# Tuning a minibinder against UPF0248 protein DRZ77_00245

The target, from a Candidatus Woesearchaeota archaeon: MRLVDLLNKIRWDEHENEEDYEVWIYDRIAKKEKKIAFKMIANIGKSFIELIDSTEIPLHRIRKIVKRGEVVWEKRR

The starting 90-residue minibinder: MSRDEEVKAVLEEIVRTIEEALALLARLRPSPEARRLRALASQVIYAKGHYSGHLARRDYASVLLKKLYAALEYARNKKRKVEAALRRQQ

Predicted complex (target, then binder):
């Protein structure tokens, strides 16, 4: 499943609960992965996500999606 | 109103709201804002296909009303964002 399709499924699918999900991004400054709760995502674009504080994060910076502590999607190297 | 009638009505309103938002988006002049809004509006296009599928199959039993009202409010917020952008073009 493509990342953008998974993000939209989490947002819109009636059988998904957004509170189960975390999005992990690479923070270039800290040189480590940073966790963002899915509920902090205001908008899902074709090439980026927009957070509730208007921060834009390119989709290619997302490293993995975690559901209830389990990795359900992971970026290929 | 029965639960199924309420689910159907909310599904229809979600789809109608998305269609209205897309029509408004088409009226934006080319600009960085218009391109960004079109890119972000793709998420509501996903919702249109998803909820239109429920209407076409008459699949009302598997749908949680609370999630539908949340989806409707999300769709309305996106429509309002496009409306605001159109007003800024004047």
């Amino acid at each position: 499943m493509r990342l953008v399709d998974l993000l939209n499924k989490i947002r819109w699918d009636e059988h998904e609960n957004e509170e189960d999900y975390e999005v992990w991004i690479y923070d270039r400054i800290a040189k480590k992965e940073k966790k963002i709760a899915f509920k902090m995502i205001a908008n899902i674009g074709k090439s980026f996500i927009e957070l509730i504080d208007s921060t834009e994060i390119p989709l290619h910076r997302i490293r993995k999606i975690v559901k209830r502590g389990e990795v359900v999607w992971e970026k290929r190297r | 109103m029965s639960r199924d009638e309420e689910v159907k009505a909310v599904l229809e309103e979600i789809v109608r709201t998305i269609e209205e938002a897309l029509a408004l988006l088409a009226r934006l002049r080319p600009s960085p804002e218009a391109r960004r809004l079109r890119a972000l509006a793709s998420q509501v296009i996903y919702a249109k296909g998803h909820y239109s599928g429920h209407l076409a199959r008459r699949d009302y039993a598997s749908v949680l009303l609370k999630k539908l009202y949340a989806a409707l409010e999300y769709a309305r917020n996106k429509k309002r964002k496009v409306e605001a952008a159109l007003r800024r073009q004047q």

The site on the target includes a helix carrying Arg11 and Trp12, the following loop with Asp13, Glu14 and Glu16, and a strand-and-loop stretch from Ala42 to Glu50. The binder faces it with its second and third helices.

All structures and binding outcomes here are computed, and none has been measured. Each variant is compared with its parent, the best design so far, and every swap is in the binder.

## Ser42 to Gln and Lys67 to Asp

The predicted binding outlook for this pair is strongly negative. In the parent, Ser42 only grazes the target, while Lys67 hydrogen-bonds to the backbone of target Asp13 and Glu16. The variant has no reliable pose. Putting a negative charge beside that acidic loop is a plausible cause, though the two swaps cannot be separated.

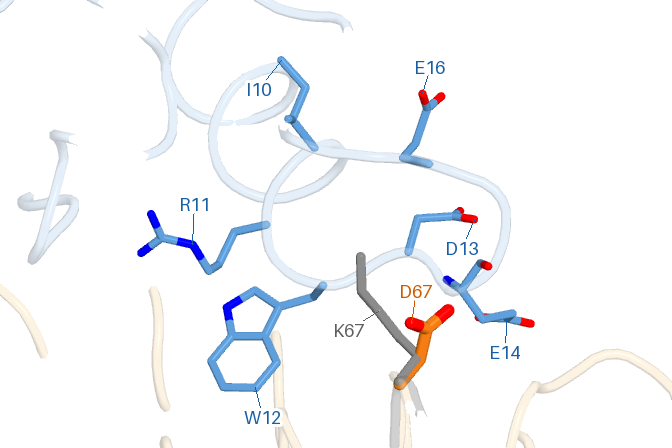
Lys67 to Asp on the parent's pose near target Asp13, Glu14 and Glu16, with the old side chain gray, the new one orange and the target blue. The close-ups each come from a single predicted structure, whose polar contacts are dashed; the description keeps to bonds found in a majority of the models.

## His50 to Pro

With this swap, the binder is predicted to hold the target far more loosely. His50, in the second helix, hydrogen-bonds to target Glu14. Proline cannot donate that bond and tends to disrupt helices, either of which could explain why no convincing complex emerges.

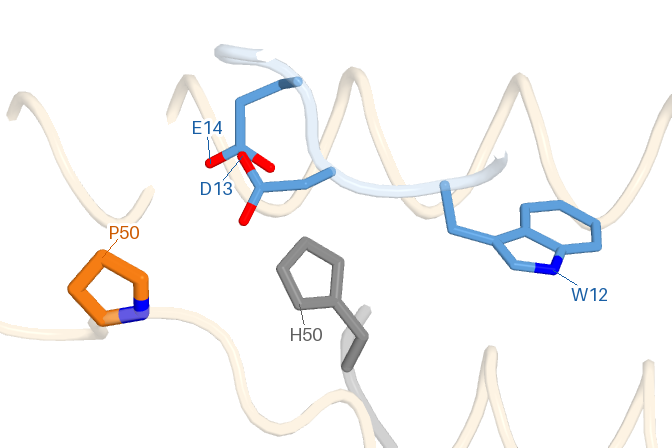
His50 to Pro on the parent's pose, beside target Trp12, Asp13 and Glu14.

## Gln43 to Trp

This variant shows greatly reduced binding in the model. Gln43 sits in the second helix, hydrogen-bonding to target Trp12, Asn43 and the backbone of Ile44. Tryptophan leaves the pose uncertain, probably because its bulky ring cannot reproduce that polar network.

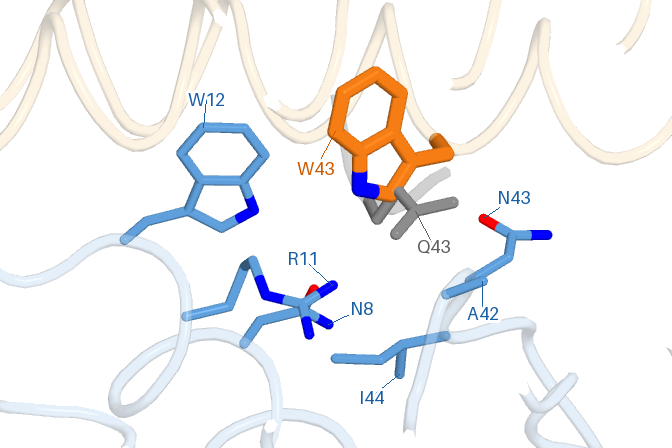
Gln43 to Trp, with target Trp12, Asn43 and Ile44.

## Gln43 to Ile

Swapped into the parent, isoleucine impairs predicted binding, and again no dependable pose appears. Its side chain cannot form glutamine's hydrogen bonds, which suggests that hydrophobic packing alone is not enough here.

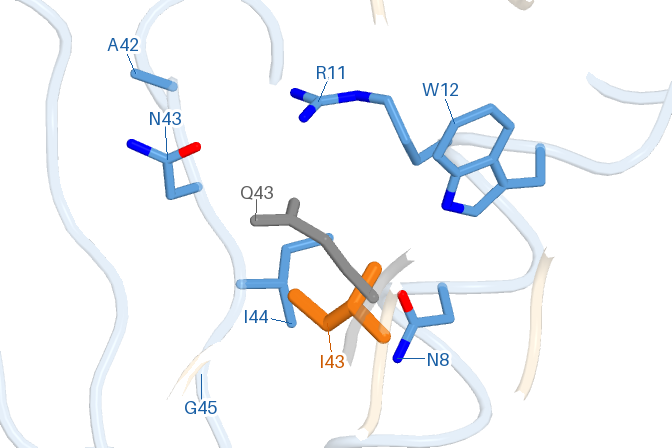
Gln43 to Ile on the parent's pose, near target Trp12, Asn43 and Ile44.

## Gln43 to Arg

This variant is expected to bind much more weakly than the parent, and it too lacks a settled pose. Arginine is polar, but it is longer than glutamine, positively charged and unable to accept side-chain hydrogen bonds. The position seems to need a particular shape and polarity. The starting design remains the parent.

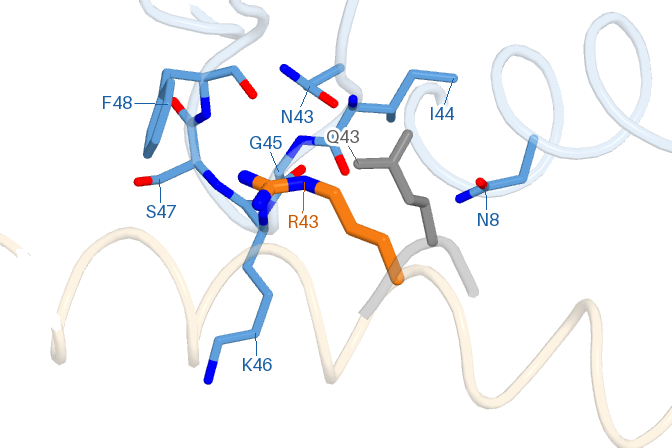
Gln43 to Arg on the parent's pose, near target Asn43, Ile44 and Lys46.

## Ile14 to Thr

The computed outlook for this swap is positive. Position 14, in the first helix, makes no lasting target contact with either side chain, yet the pose shifts. Binder Arg35 gains packing against target Phe48 and a salt bridge to Glu56, while binder Leu40 leaves target Asn43 and Phe48. Any effect is presumably indirect, and the contacts do not reveal its cause. Thr14 is carried forward.

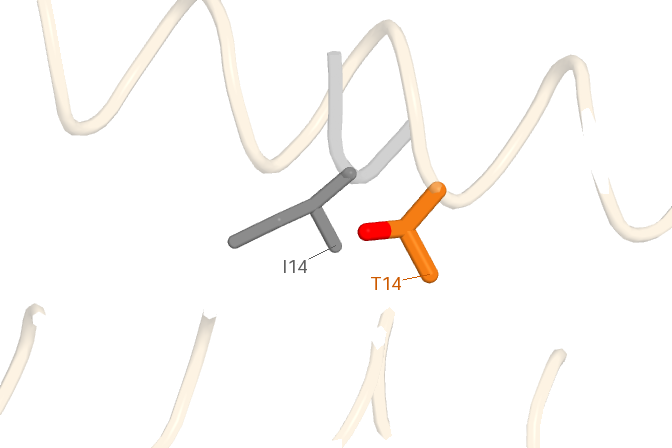
Ile14 to Thr, with the old binder laid onto the new pose and no target residue close enough to draw.

## Lys67 to His

Once histidine takes this position, the binder is modelled to bind far more loosely. In the current parent, Lys67 reaches from the third helix to bond with the backbone of target Arg11, lie against Trp12 and form a salt bridge with Glu18. Histidine, shorter and mostly uncharged, probably cannot do the same, and the pose becomes unreliable.

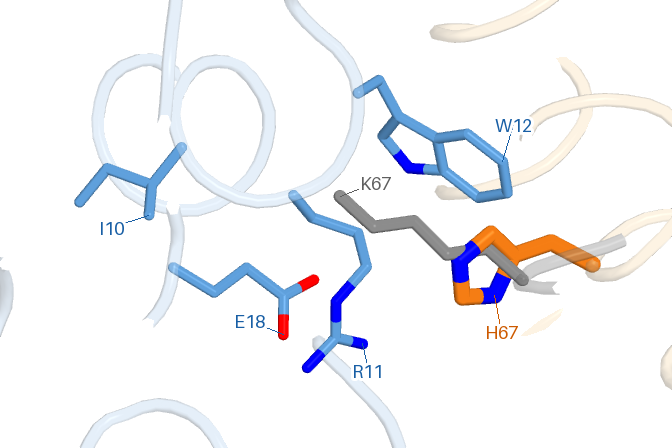
Lys67 to His, with target Arg11, Trp12 and Glu18.

## Tyr51 to Lys and Lys67 to Ser

The double variant shows sharply reduced predicted binding. It replaces both Lys67 and the tyrosine that hydrogen-bonds to the backbone of target Trp12 and Glu14, and no clear pose results. Serine's short reach is a suspect, but either swap could contribute. The parent stays.

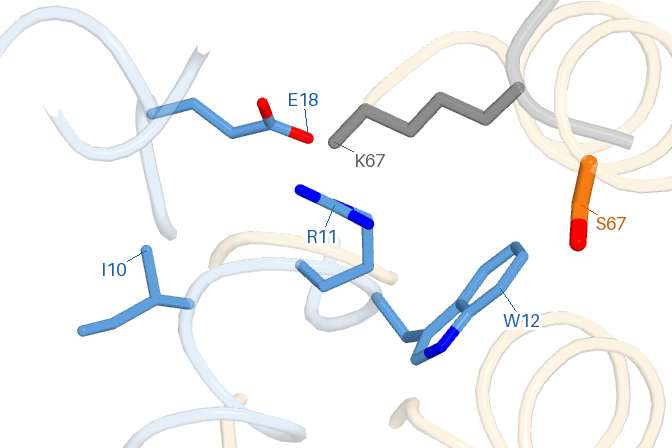
Lys67 to Ser on the parent's pose, near target Arg11, Trp12 and Glu18.

## Leu64 to His

Placed in the parent, this loop swap boosts predicted binding. Leu64 rests against target Trp12, whereas His64 rests against Glu14, where a polar ring may be a comfortable neighbor. The pose also shifts: binder Ala39 gains a backbone hydrogen bond with target Lys46, and binder Leu40 returns to target Phe48 as binder Arg35 lets go. The benefit may owe as much to this repositioning as to the local contact. His64 is kept.

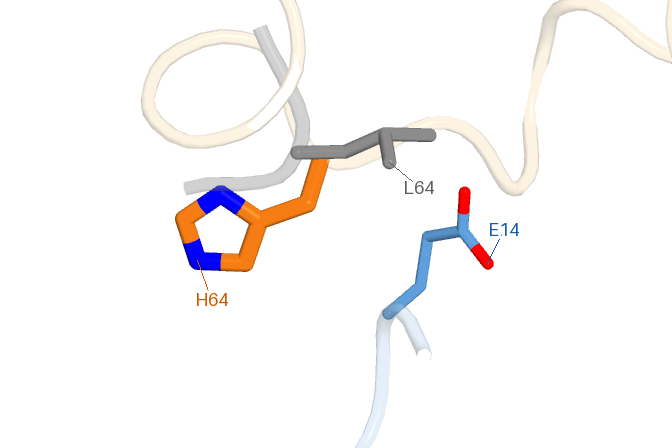
Leu64 to His beside target Glu14, with the old binder laid onto the new pose.

## Lys67 to Tyr

This variant is expected to bind much more weakly than its parent. Lys67 now hydrogen-bonds to the backbone of target Ile10, Arg11, Asp13 and Glu16. A flexible chain with a positive tip suits such a cluster of carbonyls at the end of a helix. Tyrosine's rigid, neutral ring is probably a poor substitute, and the model finds no trustworthy pose.

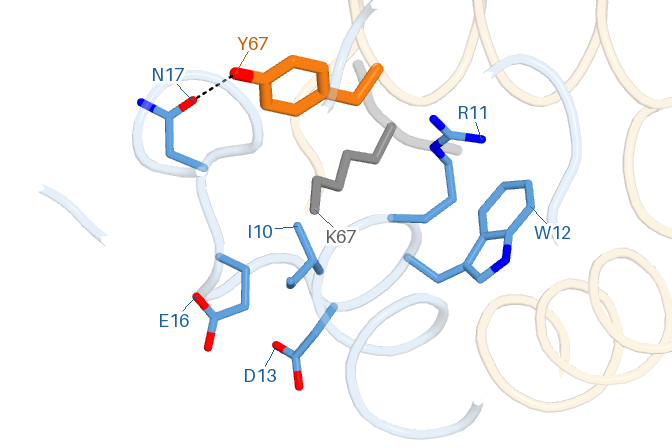
Lys67 to Tyr, with target Ile10, Arg11, Asp13 and Glu16.

## Ala47 to Trp

The predicted outlook here is strongly negative. Ala47, in the second helix, sits directly against target Trp12. With tryptophan there is no well-defined complex, most likely because another large ring does not fit the available space.

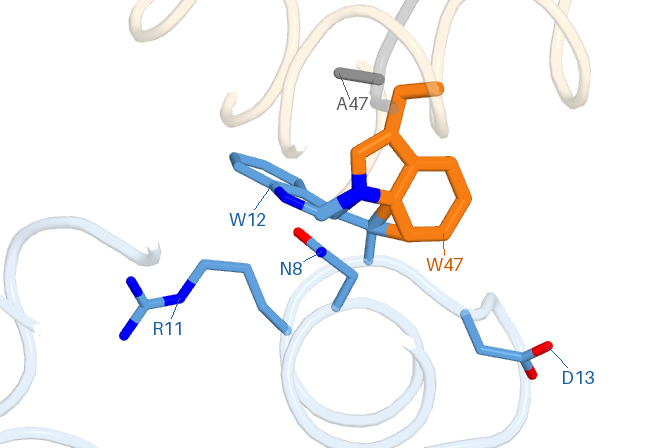
Ala47 to Trp, with target Asn8, Arg11 and Trp12.

## Ala39 to Asp

With this swap, the binder is predicted to hold the target more tightly. Ala39, in the second helix, touches target Phe48 and shares a backbone hydrogen bond with Lys46. Aspartate keeps both, adds hydrogen bonds to target Ser47 and the backbone of Lys46 and Ser47, and nestles along the loop from Gly45. A short hydrogen-bond acceptor seems well matched to this loop's exposed donors. Asp39 joins the parent.

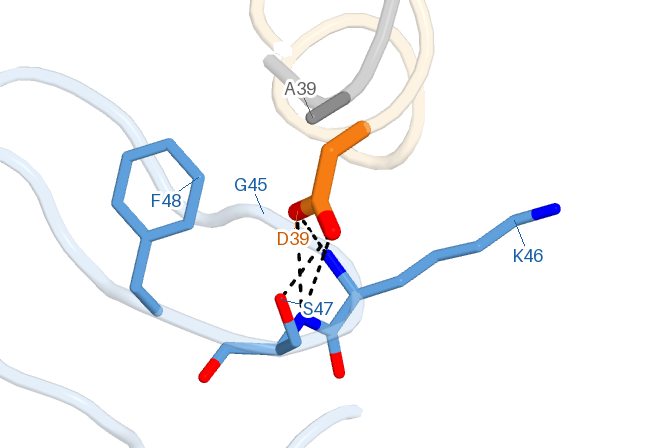
Ala39 to Asp, with target Gly45, Lys46, Ser47 and Phe48.

## Leu86 to Phe

This variant shows essentially unchanged binding in the model. Position 86 lies near the end of the third helix, where neither side chain keeps contact with the target. The swap is not kept.

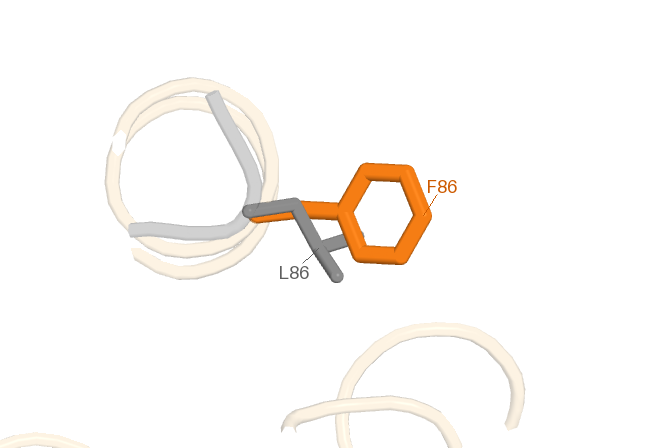
Leu86 to Phe, with no target residue close enough to draw.

## Arg36 to Tyr and Ala47 to Ile

Together, these swaps leave predicted binding about where it was. Binder Arg36 forms salt bridges with target Glu50 and Glu56; tyrosine trades them for a hydrogen bond to Glu50 and packing against Phe48. Binder Ile47 touches target Trp12, as alanine does. The swaps may each be neutral or may offset one another, and the parent is unchanged.

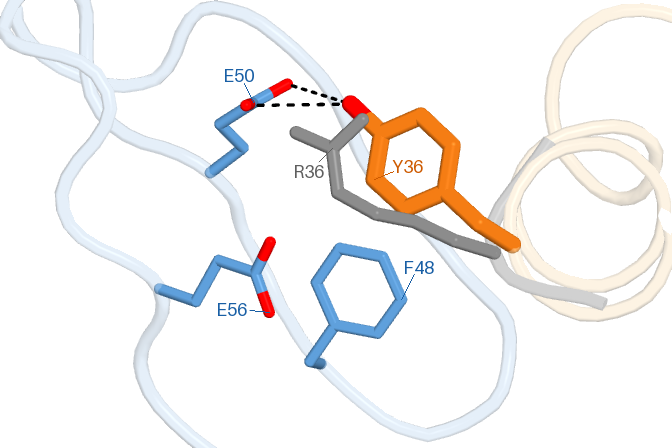
Arg36 to Tyr, with target Phe48, Glu50 and Glu56.

## Gln43 to Glu and Ala47 to Ile

This pair is expected to bind more strongly than the parent. Binder Gln43 by now hydrogen-bonds to target Arg11, and glutamate turns that into a salt bridge. It also hydrogen-bonds to target Trp12 and keeps the bond to the Ile44 backbone. Unlike the earlier replacements here, it preserves glutamine's shape and ability to accept hydrogen bonds.

Binder Ile47 again lies against target Trp12. The salt bridge is an appealing explanation, but neither swap is tested alone, so the gain belongs to the pair. Both are kept.

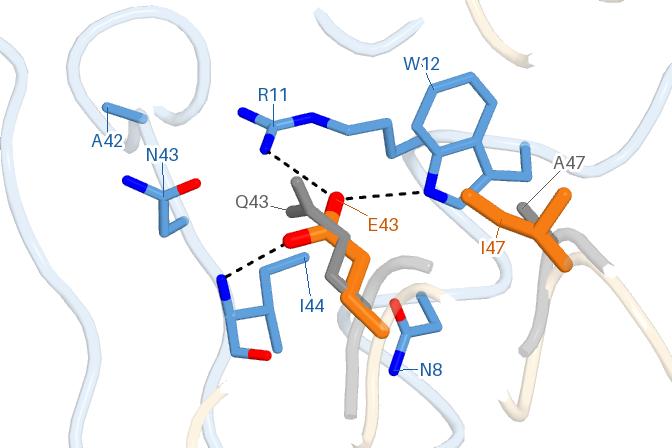
Gln43 to Glu and Ala47 to Ile, with target Arg11, Trp12, Asn43 and Ile44.

## Asp39 to Asn

The computed outlook for this swap is neutral. Asparagine retains aspartate's hydrogen bonds to target Lys46 and Ser47, suggesting that shape and hydrogen bonding matter more here than charge. Asp39 stays.

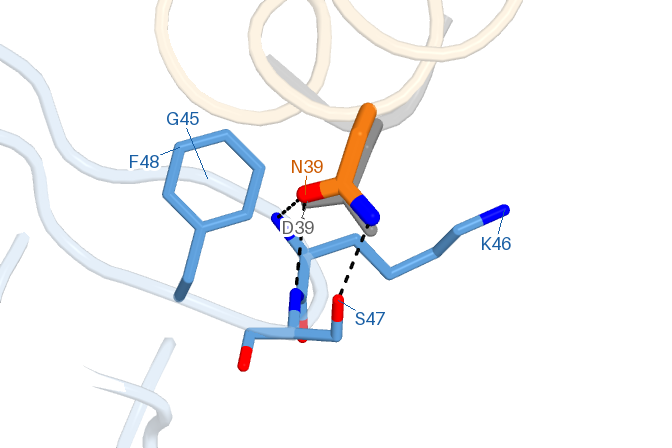
Asp39 to Asn, with target Lys46, Ser47 and Phe48.

## The best design

The best design carries Ile14 to Thr, Ala39 to Asp, Gln43 to Glu, Ala47 to Ile and Leu64 to His. It is predicted to bind far better than the start, with a confidently modelled interface.

Its sequence: MSRDEEVKAVLEETVRTIEEALALLARLRPSPEARRLRDLASEVIYIKGHYSGHLARRDYASVHLKKLYAALEYARNKKRKVEAALRRQQ

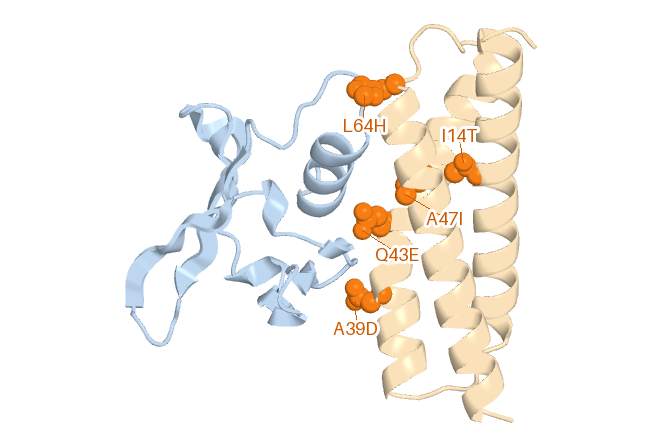
The final complex, with the target pale blue, the binder pale orange and the changed side chains as orange spheres.

## What this target wants

The predictions favor a snug surround for target Trp12, supplied by binder Tyr46, Ile47, Ala71 and Tyr74. Binder position 47 accommodates alanine or isoleucine.

Around that core, they favor precisely placed polar groups. Binder Lys67 bonds to the target backbone around Asp13, while binder His50, His54 and His64 meet target Glu14. Binder position 43 suits glutamine or glutamate near target Arg11 and Ile44, and position 39 suits aspartate or asparagine against the target's Lys46 and Ser47. At the edge, binder Arg36 pairs with target Glu50 and Glu56, though it may be replaceable.

On the binder, the predictions argue against replacing Lys67, putting proline at 50 or tryptophan at 47, and using tryptophan, isoleucine or arginine at 43.